# Editing a helical minibinder against a Trichoderma Ecp2 domain

A tryptophan lies among the strands of this target, an Ecp2 effector domain-containing protein from Trichoderma. Hydrophobic and charged side chains share the sheet with it, and loops border the site. The binder was a 94-residue minibinder with three helices. Every structure and every change in binding described here was predicted by computation, and none was measured.

Target sequence: MRLTTAIFTTLCLAFSATADQRICFPIPGQPATVPQSILDLDPQIKVDWGNKLCAQSTFPSEALQISYTALEDGILAEDGHIYGVELALRFITSELICTNLVNALLGVGACPGGGLFTLSGPFEQWSYLVALN

Starting binder: LSREQRVHARILRKFLRRGLRRADQVENPEVRHAATLRIGLIAQRSGEDVAAAFRENPEASDEEIIRRVLKKLLRQASEAIDEAKREAEEAEAQ

Predicted complex (target, then binder):
Amino acid sequence: MRLTTAIFTTLCLAFSATADQRICFPIPGQPATVPQSILDLDPQIKVDWGNKLCAQSTFPSEALQISYTALEDGILAEDGHIYGVELALRFITSELICTNLVNALLGVGACPGGGLFTLSGPFEQWSYLVALN
Amino acid sequence: LSREQRVHARILRKFLRRGLRRADQVENPEVRHAATLRIGLIAQRSGEDVAAAFRENPEASDEEIIRRVLKKLLRQASEAIDEAKREAEEAEAQ
């Protein structure tokens, strides 16, 4: 319990660091690149998409791995495209870290369209919303 | 989404995939990290390039806009990777 809480607190502080460590989509002052209905999705839907991809990934990741929400799991938007998550992992050592970073990018209070983390040290992950078709 | 927004989304997806795969080819982990950050910053500013391309080429097809902008962004990514490598080489030489 305490160890888990300490790890979570440390990860939260790291992900709240300078703008150079997280780039959110949509980018402020720029047009959104996904439909508003997709930006407005319940963050838990987005997190569930990312967590499913984390569960399907191999750890530790030694090279870049890129995966996508399966088409049948996506959500049809007003533009006629089906949307989901693109997840990319590099240097992620466990599924737990992967899911923590998914929450930091797609969760409540994070980035409505997802984003890109570039942390000091080895951890790199991005998770953002894309048209799957 | 507007036409510009749809084109921007297509450009971002192509750029991030190709740019980050180029950075992944770098063997030194610290250089890979620096290159990845610079590629992310290029993506963050890409809307300016997309908007400029639409202004300068009002009759161009989506595919022509994508080709022009993506070429520019990938050139910037290659330059960013090269700069990250040079900085690491200078630090090691000290």

At the start, binder helix 1 ran from the target's P31–P35 loop across F25 and Y128 to the tryptophan, W126. Helix 2 lay against the target's F91, T118 and I23. Each round edited the current lead, the best design so far, and was compared with it.

## Helix 2 against the sheet

Round 1 made T36→R, at a binder threonine that rested on the target's T118 and E124. The edit was predicted to weaken binding. No reliable pose emerged, so the reason is a guess: arginine could pair with E124, but may have been too long for the space and too near the target's R90.

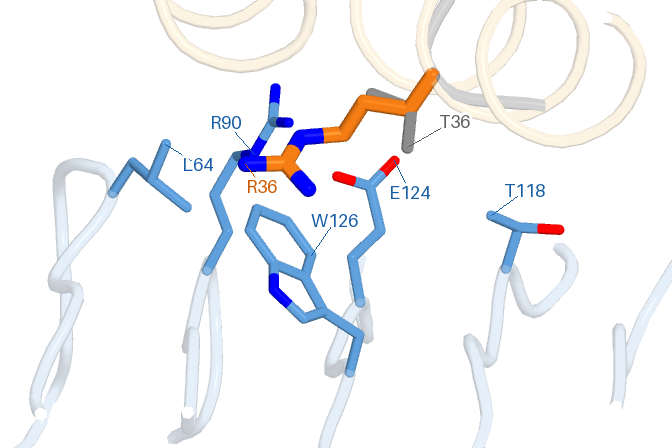
T36→R laid onto the earlier pose near T118, E124 and R90, with the old side chain gray, the new one orange and target residues blue. Each close-up shows one of several predicted models, with close polar atoms joined by dashes; some don't hold up in repeat predictions, and the text doesn't count them.

Round 2 tried G40→M, where the glycine only grazed the target's I23 and L116. In a word, the prediction was worse. The complex could not be modelled with confidence. Methionine suits greasy neighbours, but the helix may have passed too close to the sheet to admit it.

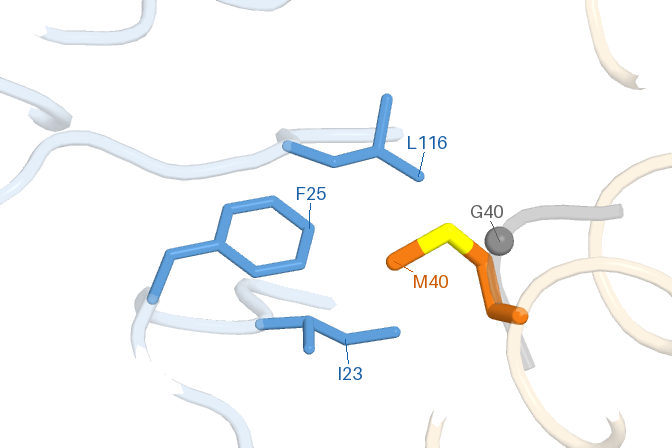
G40→M beside the target's I23, F25 and L116.

Round 3 returned to the threonine on T118 and E124 with T36→V. With this edit, binding was expected to strengthen, and the variant became the current lead. Valine kept T118 and let go of E124. Elsewhere, binder R6 formed a salt bridge with the target's D79 and binder R13 reached E86, while binder R17 lost its hydrogen bond to Y68. Valine is threonine's shape with a methyl in place of the hydroxyl, so this spot probably favored a compact, nonpolar group.

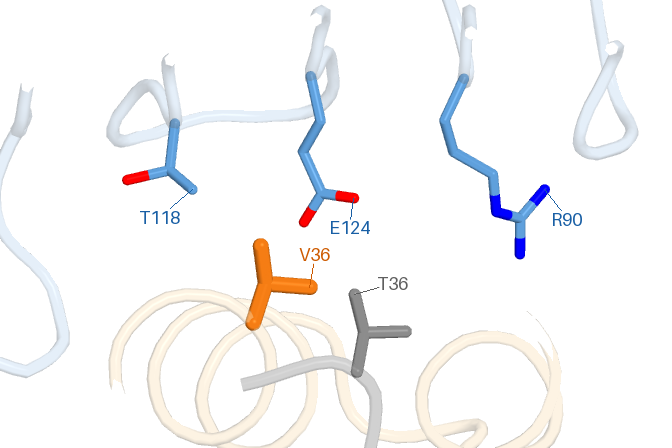
T36→V with the target's R90, T118 and E124.

## Helix 1 along the strands and loops

Round 4 combined R17→K + E30→S + E87→V. Binder R17 now lay on the target's I66 and formed a salt bridge with E86, while neither binder glutamate had a steady partner. Predicted affinity worsened. Lysine hydrogen-bonded to Y68 instead of pairing with E86, and the R6–D79 bridge disappeared. Losing these charge pairs may have outweighed some new packing on helix 2.

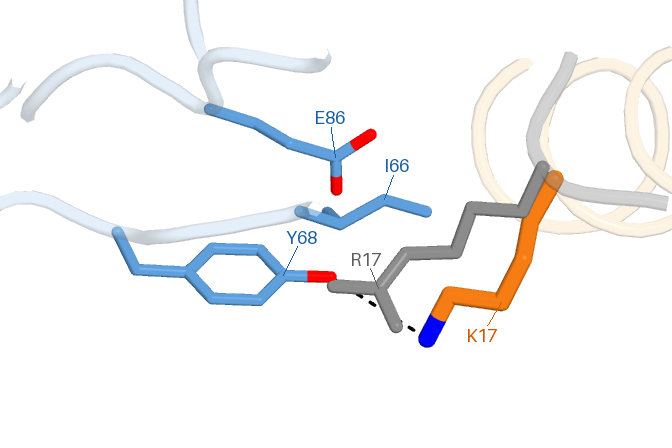
R17→K among the target's I66, Y68 and E86.

Round 5 made R17→S + R21→K + G40→A. Besides R17 with its E86 bridge, this replaced an arginine that brushed the target's L64 and I66 and the glycine over I23 and L116. There was reason to expect much weaker binding. No dependable pose was found. Serine cannot form the bridge and alanine may have crowded the sheet, but the effects could not be separated.

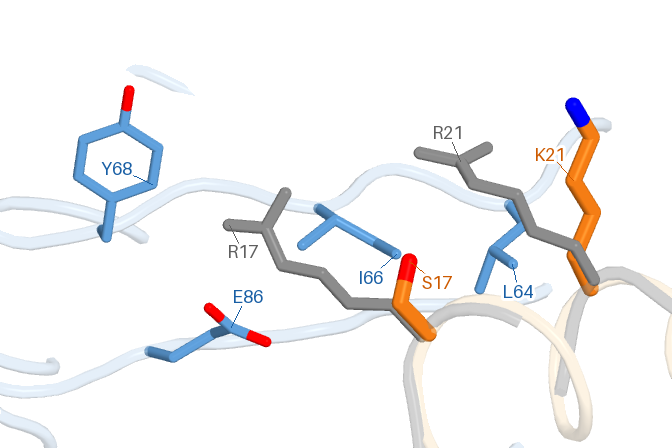
R17→S + R21→K laid onto the earlier pose near the target's L64, I66, Y68 and E86.

Round 6 tested Q5→V alone. The glutamine touched the target's P31 and hydrogen-bonded to the backbone of A32. The computed verdict was strongly unfavorable. Valine touched only T33, suggesting that in this setting it gave up the hold on the loop backbone for little in return.

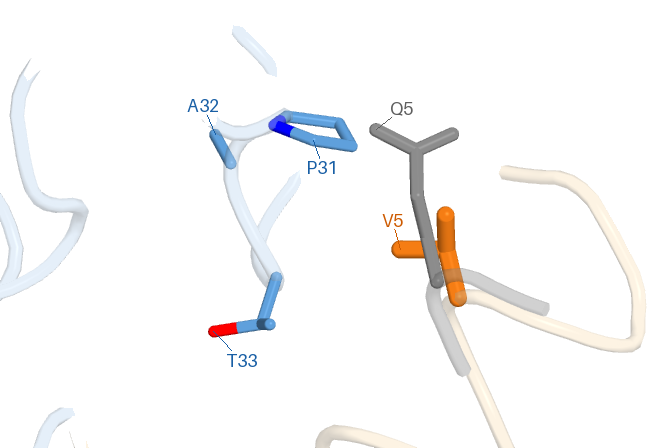
Q5→V beside the target's P31, A32 and T33.

Round 7 brought R6→K + R17→L + E30→I, replacing the arginines bridged to the target's D79 and E86 and a glutamate with no steady contact. Together they were predicted to weaken binding. Leucine still touched I66, but the lysine found no lasting partner and both bridges were gone. As in round 4, extra packing by binder V36 and L41 apparently did not compensate.

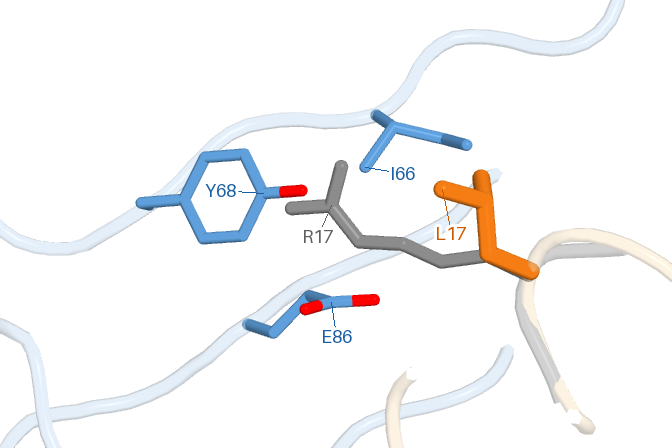
R17→L with the target's I66, Y68 and E86.

Round 8 paired R17→E + L37→R, changing the partner of E86 and a leucine that leaned on the target's Q21. The short version of the forecast was far worse. The binder could not be placed reliably. Glutamate would be expected to repel E86, and arginine may have fitted poorly near the target's I23, so either could have contributed.

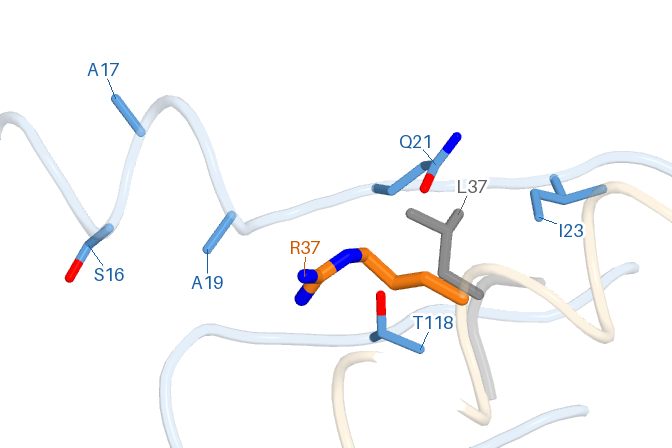
L37→R near the target's Q21, I23 and T118.

## The start of helix 1

Round 9 made S2→L + Q5→V + A9→G. The serine had no steady contact, the glutamine held the target's P31 and A32, and the alanine touched T33. With these applied, modelled binding strengthened, and all three entered the current lead. L2 settled against the target's E78 and D79, and V5 lay along A32 through P35, largely taking over from binder L1. Binder H8 gained a hydrogen bond to the A32 backbone.

The valine that had fared badly alone thus worked in company. Perhaps the smaller G9 let the helix shift, allowing H8 to replace glutamine's hydrogen bond, though no single edit can take the credit.

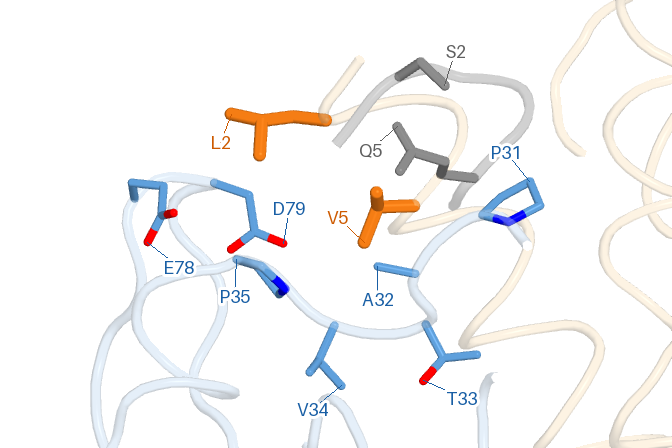
Q5→V + S2→L against the target's P31–P35 loop, E78 and D79.

Round 10 tried L2→V + G9→Q + R32→S. The leucine lay on the target's E78 and D79, the glycine skimmed T33, and the arginine touched F91 and the like-charged R90. Predicted affinity fell sharply. No trustworthy pose remained. Any relief of charge repulsion may have been outweighed by lost packing or by crowding at position 9.

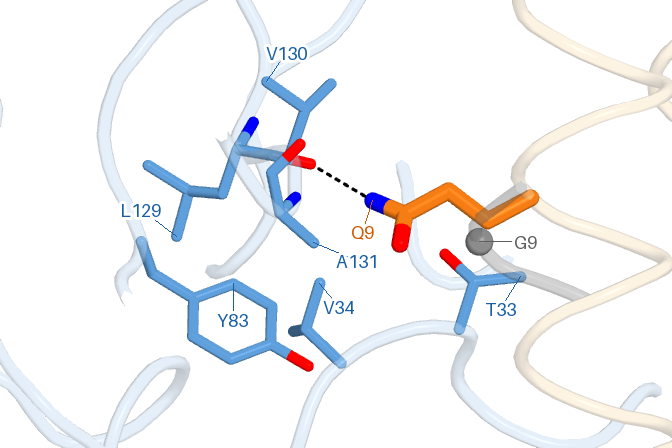
G9→Q near the target's T33, V34, V130 and A131.

Round 11 made H8→V, at a histidine that touched the target's T33 and hydrogen-bonded to the backbone of P31 and A32. This was expected to make binding much weaker. Valine kept only the T33 contact. Its side chain cannot form hydrogen bonds, so the loop backbone probably needed a polar partner here.

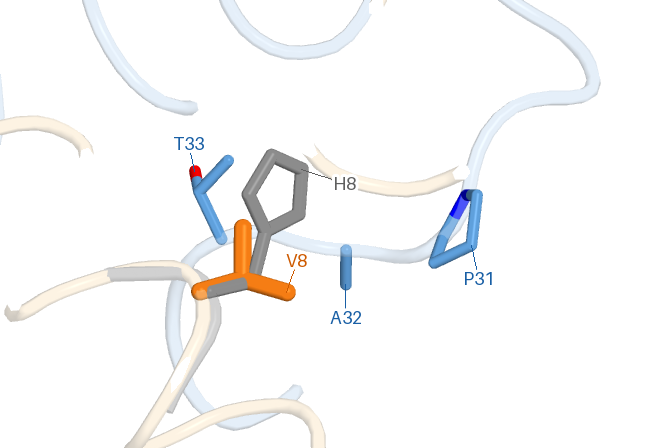
H8→V with the target's P31, A32 and T33.

## The outer surface and the rim

Round 12 combined R55→E + Q76→M, on helices 2 and 3, where neither residue had steady contact with the target. The prediction was favorable, and both edits joined the current lead. The new residues also stayed clear of the target, while binder E4 gained contact with P31 and binder L16 lost W126. These contacts do not explain the gain.

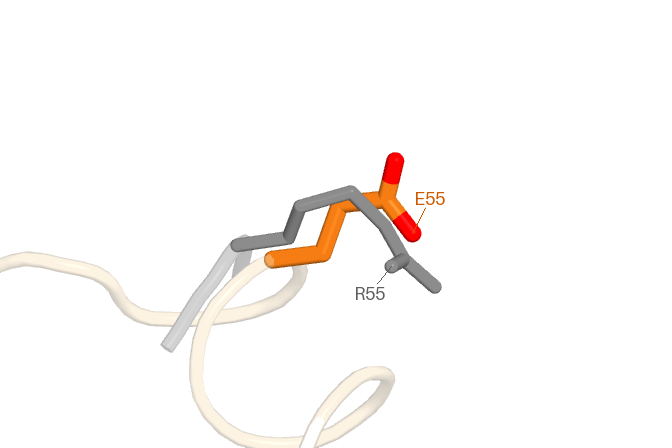
R55→E, with no target residue close enough to be drawn.

Round 13 made V5→I + R32→K + E48→S. The valine lined the target's A32–P35 stretch, the arginine rested on F91, and the glutamate hydrogen-bonded to Q30. The set was predicted to weaken binding greatly. It yielded no credible pose. Even the conservative swaps may have disturbed a close fit, and serine was probably too short to reach Q30.

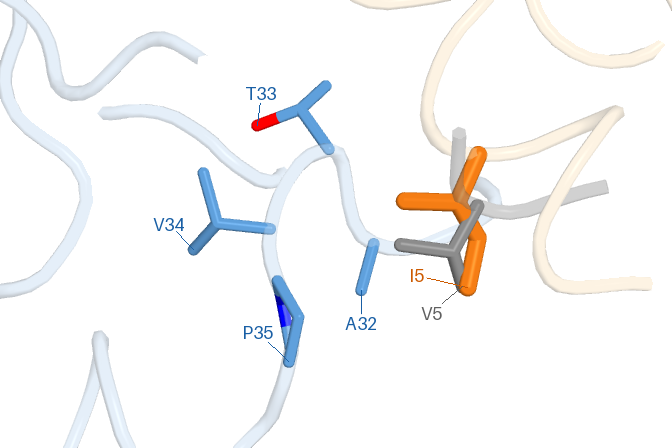
V5→I along the target's A32, T33, V34 and P35.

Round 14 tested H8→A + G9→A + D24→E. The histidine held the target's loop backbone, the glycine skimmed T33, and the aspartate formed a salt bridge with R90. The computed outcome was, simply put, far worse. The pose was uncertain. Losing the histidine's hydrogen bonds would fit round 11, though the other edits could also have mattered.

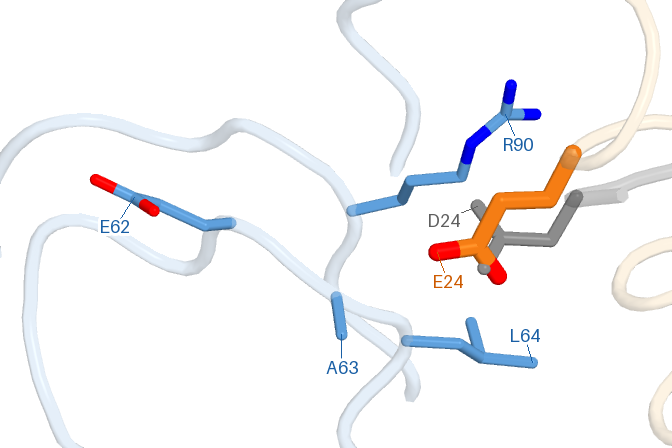
D24→E near the target's E62, A63, L64 and R90.

## Across the sheet to its edges

Round 15 applied R13→A + V36→Y + G47→K. The arginine bridged to the target's E86, lay on Y128 and V130, and hydrogen-bonded to the A131 backbone. The valine sat against L116, T118 and W126, and the glycine's backbone bonded to Q30. Binding was expected to weaken severely. No convincing complex was obtained, plausibly because an anchor was removed while bulk was added in tight places.

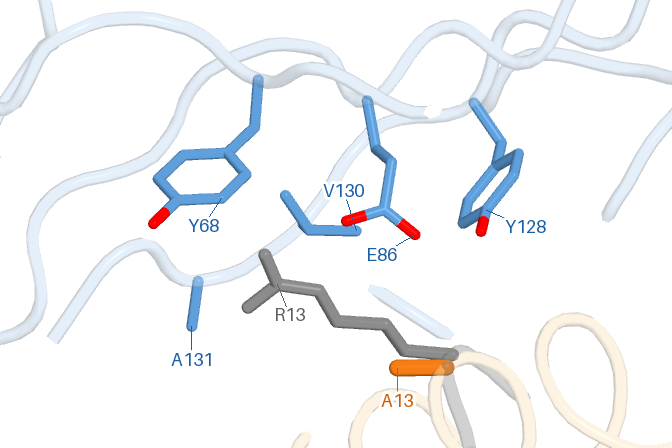
R13→A laid onto the earlier pose near the target's E86, Y128, V130 and A131.

Round 16 isolated D24→E, at the aspartate paired with the target's R90. Modelled affinity dropped steeply. Glutamate still touched R90 but lost the salt bridge, hydrogen-bonding to the L64 backbone instead. Binder R32 also left F91, and binder E4 left P31. The charge was unchanged, so the extra methylene probably misplaced the carboxylate.

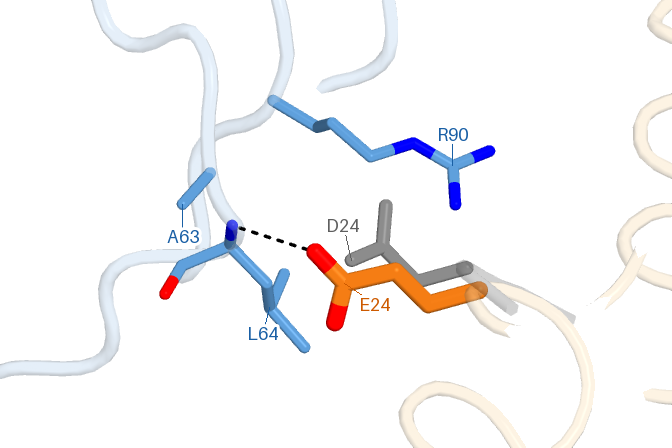
D24→E with the target's A63, L64 and R90.

Round 17 made L37→Y, at a leucine now touching the target's Q21 and I23. Binding was expected to be neither stronger nor weaker, and the current lead kept leucine. Tyrosine touched the same residues, suggesting room for a ring but nothing more to gain from it.

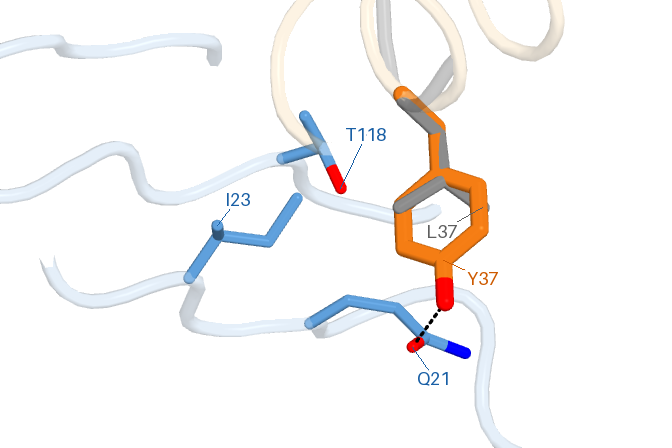
L37→Y beside the target's Q21, I23 and T118.

Round 18 tried A51→W, where alanine made only glancing contact with the target's P31. The computed call was unfavorable. Tryptophan spread over G29, Q30 and P31, but binder E4 lost its contact with P31. The ring may have disturbed the loop's fit against helix 1.

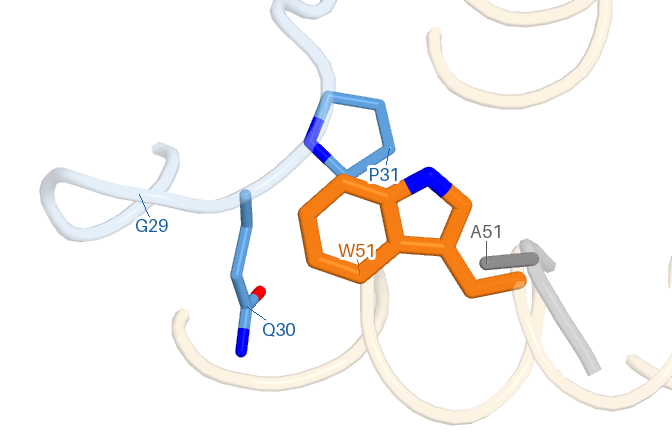
A51→W against the target's G29, Q30 and P31.

## The whole interface

The best design came from round 12 and carried S2→L + Q5→V + A9→G + T36→V + R55→E + Q76→M. It had a confidently modelled interface and was predicted to bind far better than the start.

Final binder: LLREVRVHGRILRKFLRRGLRRADQVENPEVRHAAVLRIGLIAQRSGEDVAAAFEENPEASDEEIIRRVLKKLLRMASEAIDEAKREAEEAEAQ

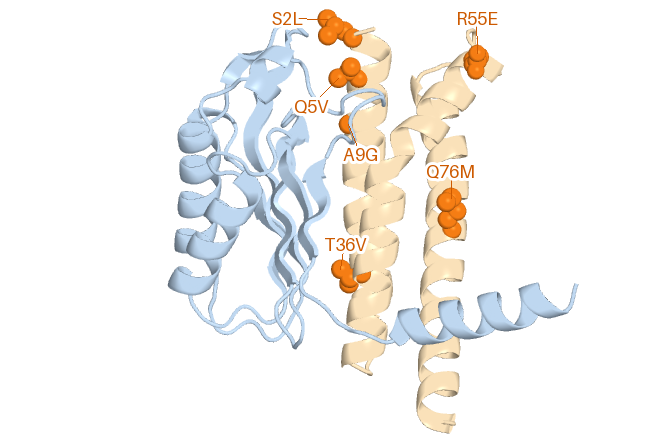
The final complex, with the target pale blue, the binder pale orange and side chains that differ from the start as orange spheres.

The predictions favor a nonpolar centre, with binder L12, L16 and L20 covering the target's F25, Y128 and W126, and a compact valine at 36 against L116 and T118. Position 37 accepted leucine or tyrosine. Around this centre they favor well-placed charges: aspartate at 24 for the target's R90, and arginines at 13 and 17 for E86, although those arginines were only ever changed alongside other residues.

At the target's P31–P35 loop, the models favor histidine at 8 to hold the backbone, and valine at 5 when accompanied by L2 and G9. Binder H33, Q44 and E48 supplied further hydrogen bonds along helix 2. The predictions argue against bulky side chains at 36, 40 and 51, against removing polar partners from the loop backbone, and against assuming that a swap is harmless because it preserves charge.